# Side-chain swaps in a minibinder for an HxlR-like protein

The target was a bacterial protein of the HxlR-like helix-turn-helix family.

Target sequence: MAVGKKDTAPHVGKGHKMAEKKEKGVSCPVETTLAVMAGRWKILIIHQLVDGPKRFNQLQRELGAITHRTLTQQLREMEEDGLVIRTDYSEIPPRVDYTLSPRGMTLKPILIAMEEWAYQHGGYVKK

Starting binder sequence: DEDDDDDDYDDDDDDDPDSEEDEALEKEFNKQYDEALSEFKEELEEAGGDGEAVLMILANFYFALLAIVKEVKAKKKS

Predicted starting complex, target first:
Amino acid sequence: MAVGKKDTAPHVGKGHKMAEKKEKGVSCPVETTLAVMAGRWKILIIHQLVDGPKRFNQLQRELGAITHRTLTQQLREMEEDGLVIRTDYSEIPPRVDYTLSPRGMTLKPILIAMEEWAYQHGGYVKK
Amino acid sequence: DEDDDDDDYDDDDDDDPDSEEDEALEKEFNKQYDEALSEFKEELEEAGGDGEAVLMILANFYFALLAIVKEVKAKKKS
Repeated sequence: MAVGKKDTAPHVGKGHKMAEKKEKGVSCPVETTLAVMAGRWKILIIHQLVDGPKRFNQLQRELGAITHRTLTQQLREMEEDGLVIRTDYSEIPPRVDYTLSPRGMTLKPILIAMEEWAYQHGGYVKK
Repeated sequence: DEDDDDDDYDDDDDDDPDSEEDEALEKEFNKQYDEALSEFKEELEEAGGDGEAVLMILANFYFALLAIVKEVKAKKKS
């Protein structure tokens, strides 16, 4: 698959440039994984959830720039994709947590591998 | 202090409308994200499927996104 012509815009109604219409739905397994991770906010949400559960307002504060509407939409999409679990504890006052599903958590080693590669070869400094 | 409440529950459809500041910050993130994404796509095209290059390009993109969040977050006034 020719990566250089790929306009891998998010599919959720975001305008994007698809320079070449080839095999968008038929990509190598690595590219499929990247598409899940490369959604505008989705990789950032995964980053926030790898260390444990978060409430909606915690996520919004941590992401800083995301509107409530956009975060709501992203979390719903990630639930549909099987990456995030929304747990309603049915308490008073209500308590809802978001966590990575077991499938979503499988992305954690991938994030670690990217960090390790960047620290070893990319000139980044671990903080 | 007024945003310390960690007992906030998720009501996905509720809430105060997003403020003009919230929308402006999101627009700024989107602009910087789109620039980073454009660079990412160009680099992926050049990599031609080389796995080591792809990992580097993905790592660079990931860290660029984290940096954008940090920068835009710092502009937010409480």

All structures and binding effects described here were computed, not measured.

## Mutant 1: E26A, F63W

With E26A and F63W, the binder's predicted affinity fell sharply against the reference, the best design so far and at this point the starting sequence. E26, in binder helix 1, had hydrogen-bonded to target A65, T67 and T70, while F63, in helix 2, had rested against target E115, A118 and Y124. Alanine cannot form side-chain hydrogen bonds and tryptophan needs more room, so either swap could explain why no reliable complex emerged.

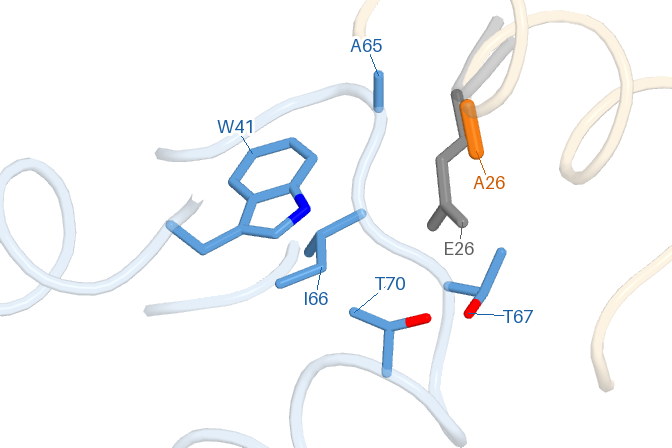
E26A near target A65, T67 and T70, with the old side chain gray, the new one orange and target residues blue. Here and below, any dashes link polar atoms that lie close in one sampled model; the text counts only contacts that most of the models share.

## Mutant 2: D18E, D34A

Putting D18E and D34A into the binder greatly lowered its expected affinity. Binder loop residue D18 had hydrogen-bonded to the backbone of target H68 and R69, and D34 in helix 1 had formed a salt bridge with target R40. One swap lengthened an acidic side chain and the other removed a charge. The mutant could not be placed with confidence, and their effects could not be separated.

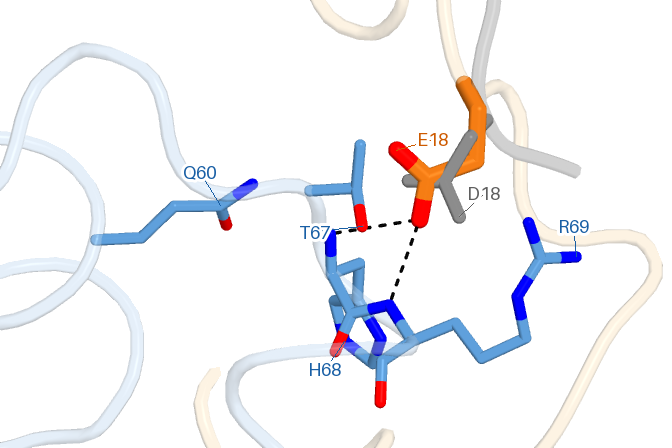
D18E with target T67, H68 and R69.

## Mutant 3: V69M

After V69M, the modelled affinity was higher. In binder helix 2, methionine touched the same target residues as valine, L44 and L63, while the pose shifted and binder Y62 stopped packing against target H47. A longer, flexible side chain may have fitted the leucines better, though the contacts alone did not explain the gain. This mutant became the reference.

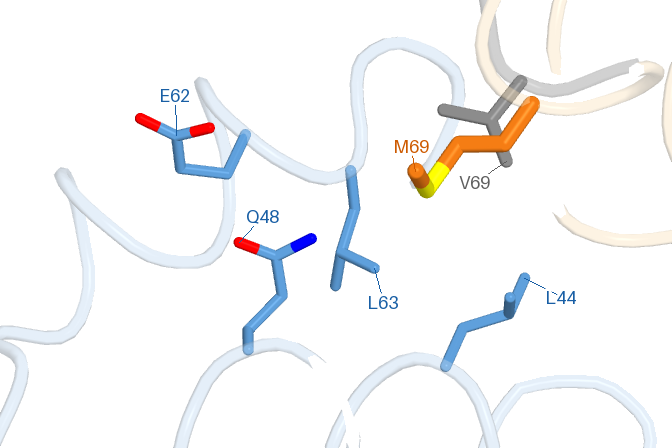
V69M with target L44, Q48, E62 and L63.

## Mutant 4: M56L, N60S

In the M56L, N60S mutant, predicted recognition of the target was essentially intact. In helix 2, leucine kept methionine's contact with target W117, and S60 met target Y124 where asparagine had only grazed W117. The binder shifted, and its L58 and K76 lost contact with target M37 and G64, respectively. Neither swap was kept.

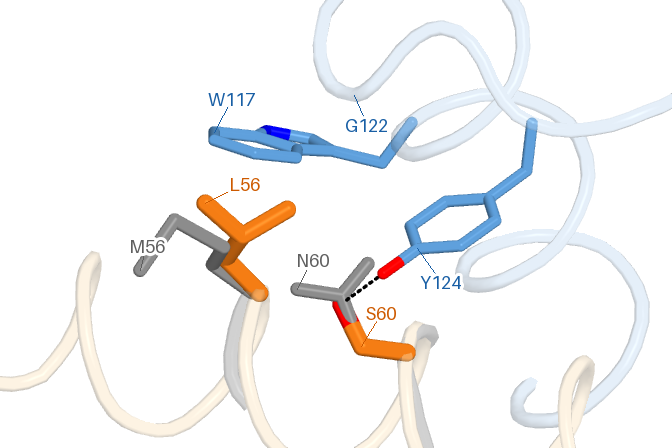
M56L and N60S with target W117 and Y124.

## Mutant 5: D8M, F29A, L66M

The D8M, F29A, L66M mutant was predicted to bind much worse, and its position on the target was uncertain. Binder loop residue D8 had no lasting contact in the reference, but F29 had covered target W41 and L44, and L66 had lain against target L44 and H47. Removing the ring from that hydrophobic patch was a plausible cause, though untested alone.

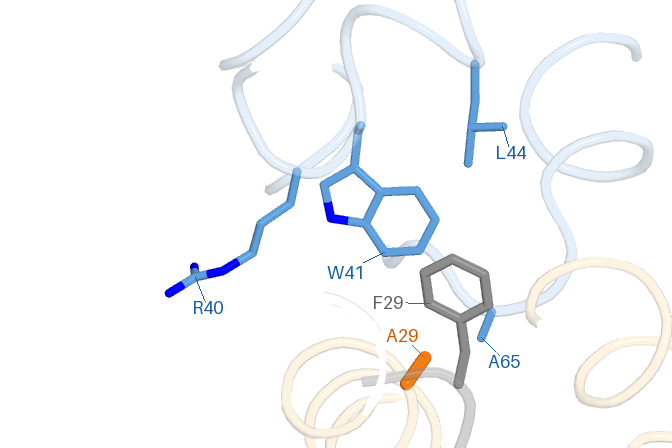
F29A with target R40, W41 and L44.

## Mutant 6: E2D, F61V

The computed verdict on E2D with F61V was strongly detrimental. E2, near the binder's N-terminus, had no stable target contact, whereas F61 in helix 2 had leaned on target M37. Valine may have been too short to take its place, but without a trustworthy model of the complex this remained an inference.

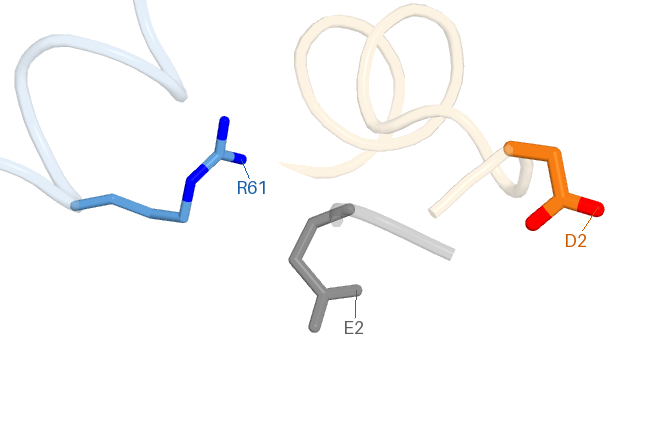
E2D near target R61, with the mutant laid onto the earlier design's pose.

## Mutant 7: F29Y, L58M

With F29Y and L58M, predicted affinity rose substantially. Binder Y29 retained the ring's contacts with target W41 and L44, and also packed against target R40 and hydrogen-bonded to its backbone. In helix 2, M58 kept leucine's contacts with target M37 and M114 and extended to T33 and L34. The pose moved, and binder K73 no longer packed against target E62.

Both swaps preserved hydrophobic contact while adding something, a hydroxyl in one case and reach in the other, so either or both could have helped. The pair entered the reference.

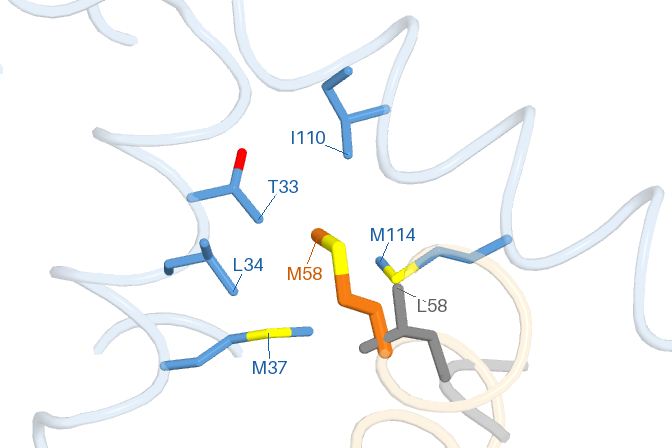
L58M with target T33, L34, M37 and M114.

## Mutant 8: D7L, D18N, A59L

When D7L, D18N and A59L went into the binder, expected affinity dropped steeply and no dependable pose was found. Binder loop residue D7 had made no consistent contact. D18N removed a charge that had probably suited the backbone of target H68 and R69, and A59L added bulk where alanine had sat against target M114. Weaker hydrogen bonding and crowding were both possible.

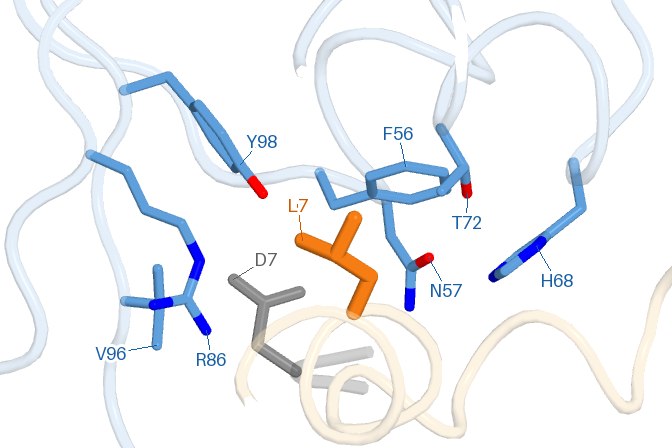
D7L near target N57, R86 and Y98, with the mutant laid onto the earlier design's pose.

## Mutant 9: L37I, L55F, K76R

After L37I, L55F and K76R, the computed affinity was higher. In binder helix 1, I37 settled against target A38, which leucine had only brushed. In helix 2, F55 offered a broader, aromatic surface to the same target residues, A113, M114 and W117. In the C-terminal loop, R76 hydrogen-bonded to the backbone of target G64, which lysine had scarcely reached.

As the pose adjusted, binder L65 gained contact with target L44. Binder Y29 and N30 stopped packing against target R40, although N30 gained a hydrogen bond to it. No single swap could be credited, and all three joined the reference.

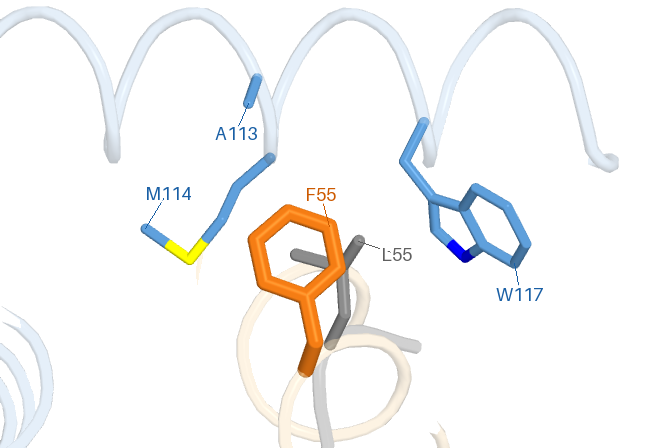
L55F with target A113, M114 and W117.

## Mutant 10: E26P, F61S, L65N

In the E26P, F61S, L65N mutant, predicted recognition was far poorer, with no credible bound arrangement. Proline removed the carboxylate that had engaged target T67 and T70 and could also have distorted helix 1. The other swaps put polar groups where hydrophobic side chains had met target M37 and L44. Any of these might have been enough.

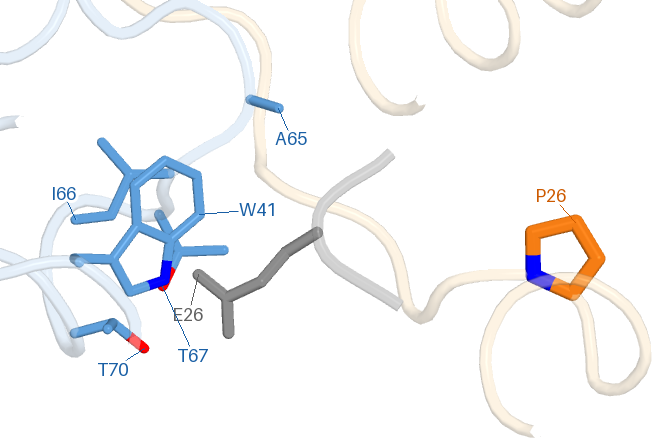
E26P near target A65, T67 and T70, with the mutant laid onto the earlier design's pose.

## Mutant 11: F63M, K73R, K77N

The F63M, K73R, K77N mutant was expected to bind about as well as the reference. Binder M63 kept the contacts with target A118 and Y124 and added E115, suggesting that a ring was not required. Binder R73 still hydrogen-bonded to the backbone of target E62 but lost lysine's bond to target R61. Neither residue at binder position 77 engaged the target steadily. The swaps were not carried forward.

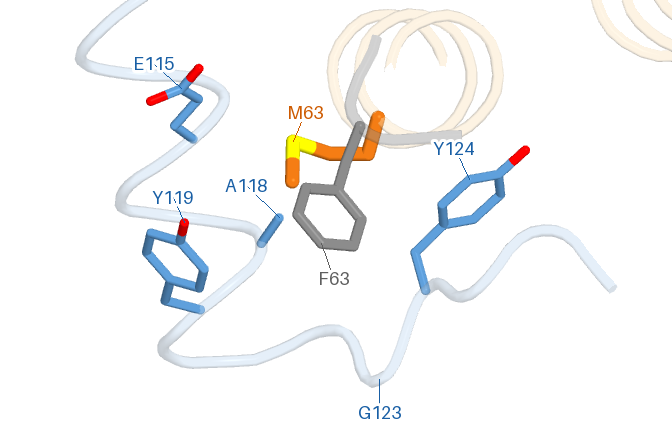
F63M with target E115, A118 and Y124.

## Mutant 12: M56Q

The modelled effect of M56Q was inconsequential. Glutamine only skimmed target W117, where methionine had packed, and binder F63 lost contact with target Y124. Together with the earlier leucine swap, this suggested that position 56 contributed little. The reference kept methionine.

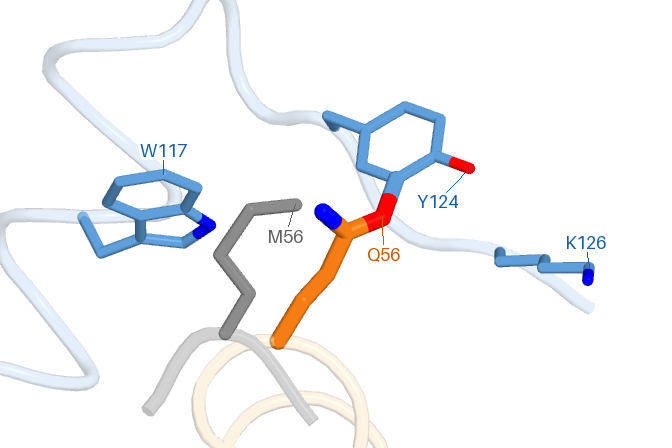
M56Q with target W117, Y124 and K126.

## Mutant 13: P17M

With P17M, predicted affinity stayed about where it was. Methionine in this binder loop lay against target H68, which proline had hardly touched, and in the shifted pose binder Y62 gained a hydrogen bond to target E115. Added loop freedom may have offset these contacts. The swap was dropped.

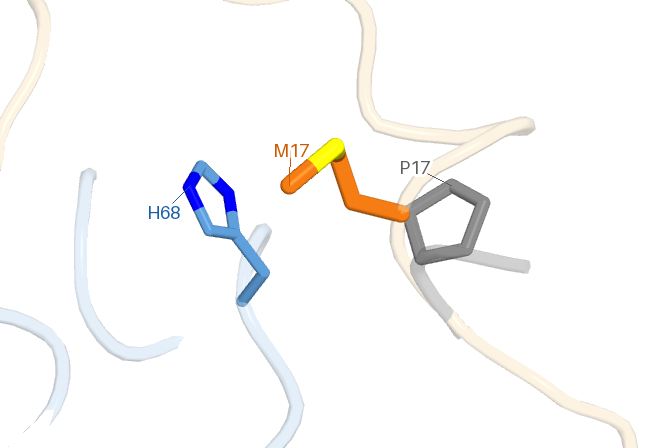
P17M with target H68.

## Mutant 14: Y33L

Putting Y33L into the binder cut its computed affinity sharply. In helix 1, tyrosine had packed against target R40 and hydrogen-bonded to its backbone, whereas leucine touched R40 and W41 without that bond. Binder Y29 also lost its bond to R40 and its contact with target L44, and binder E26 lost its backbone bond to target A65. New contacts from binder Y29 and N30 evidently did not compensate. This lone swap suggested that Y33 held a wider network in place.

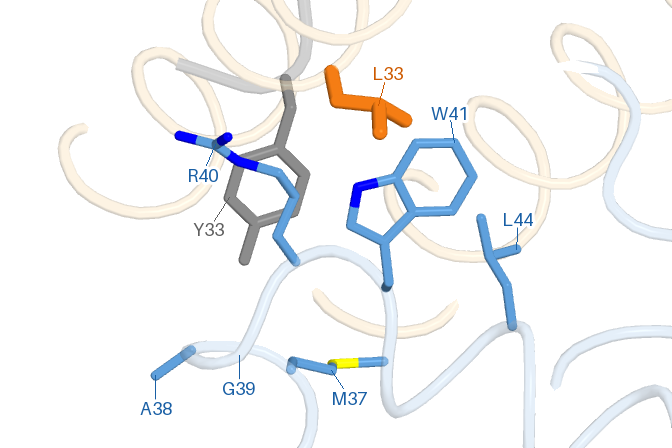
Y33L with target A38, R40 and W41.

## Mutant 15: D22L, F61Q

After D22L and F61Q, expected affinity was much lower. In binder helix 1, L22 packed against target A65, I66 and T67, where aspartate had made only glancing contact. Q61, however, let go of target M37. The binder shifted, and its I37, M58 and L65 lost contact with target A38, M37 and L44, respectively. Loss of hydrophobic packing seemed the likelier cause, although neither swap was isolated.

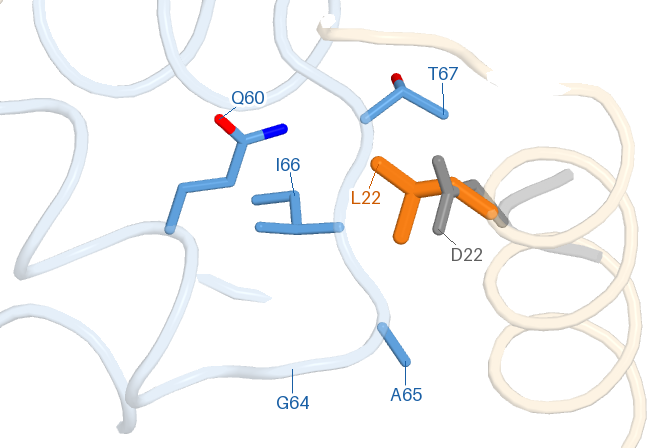
D22L with target A65, I66 and T67.

## Mutant 16: E35Y, A59F, L66R

In the E35Y, A59F, L66R mutant, modelled recognition was far poorer. Binder position 35 stayed clear of the target. Binder F59 kept target M114 but traded W117 for A118, and binder R66 gained a salt bridge with target E115 while leaving L44. In the altered pose, binder L65 also lost target L44, and binder F55 lost target A113. Bulk at 59 or charge at 66 may have disturbed the hydrophobic face.

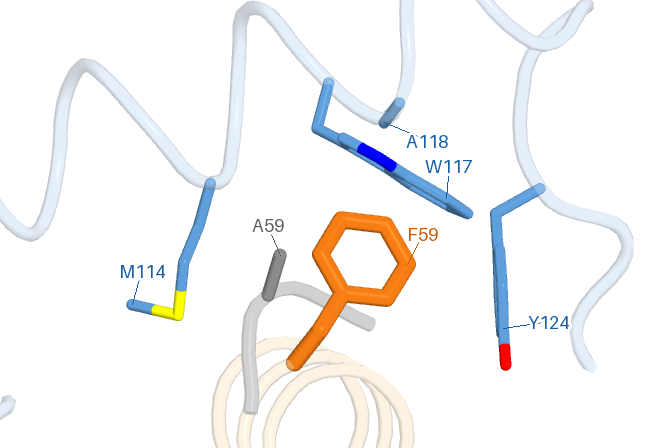
A59F with target M114, W117 and A118.

## The final design

The best design was mutant 9, which carried F29Y, L37I, L55F, L58M, V69M and K76R and was predicted to bind far better than the start.

Final binder sequence: DEDDDDDDYDDDDDDDPDSEEDEALEKEYNKQYDEAISEFKEELEEAGGDGEAVFMIMANFYFALLAIMKEVKAKRKS

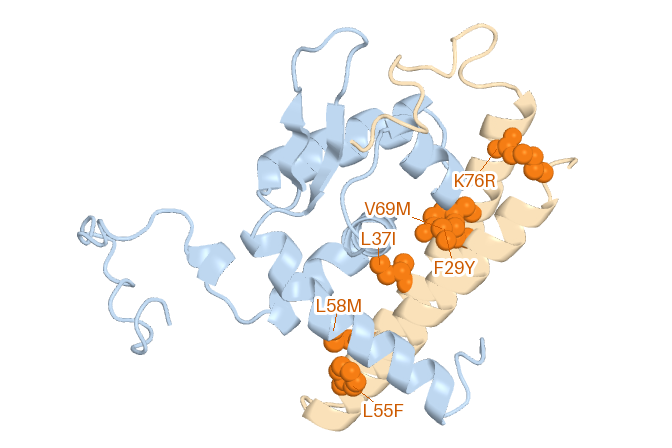
The final complex, with the target pale blue, the binder pale orange and side chains that differ from the start as orange spheres.

## What the target wanted

The predictions favored a hydrophobic face on binder helix 2: F55 against target W117, flexible M58 reaching target L34, M37 and M114, F61 on target M37, and L65, L66 and M69 around target L44. Binder Y62 combined packing with a hydrogen bond to target H47. Of these positions, only 69 was tested alone, and there methionine beat valine.

They also favored precise polar contacts: tyrosines at binder positions 29 and 33 for the backbone of target R40, acidic D34 for its charge, acidic D18 and E26 for the target's T67 to T70 stretch, and basic K73 and R76 for its backbone around E62 and G64. Binder positions 17, 56, 60, 63, 73 and 77 tolerated some substitution without predicted gain.

The clearest swap to avoid was Y33L. On the weaker evidence of combined swaps, the predictions also disfavored replacing D18, E26 or D34, shrinking the rings at 29 or 61, enlarging A59, and putting polar or charged side chains at 61, 65 or 66.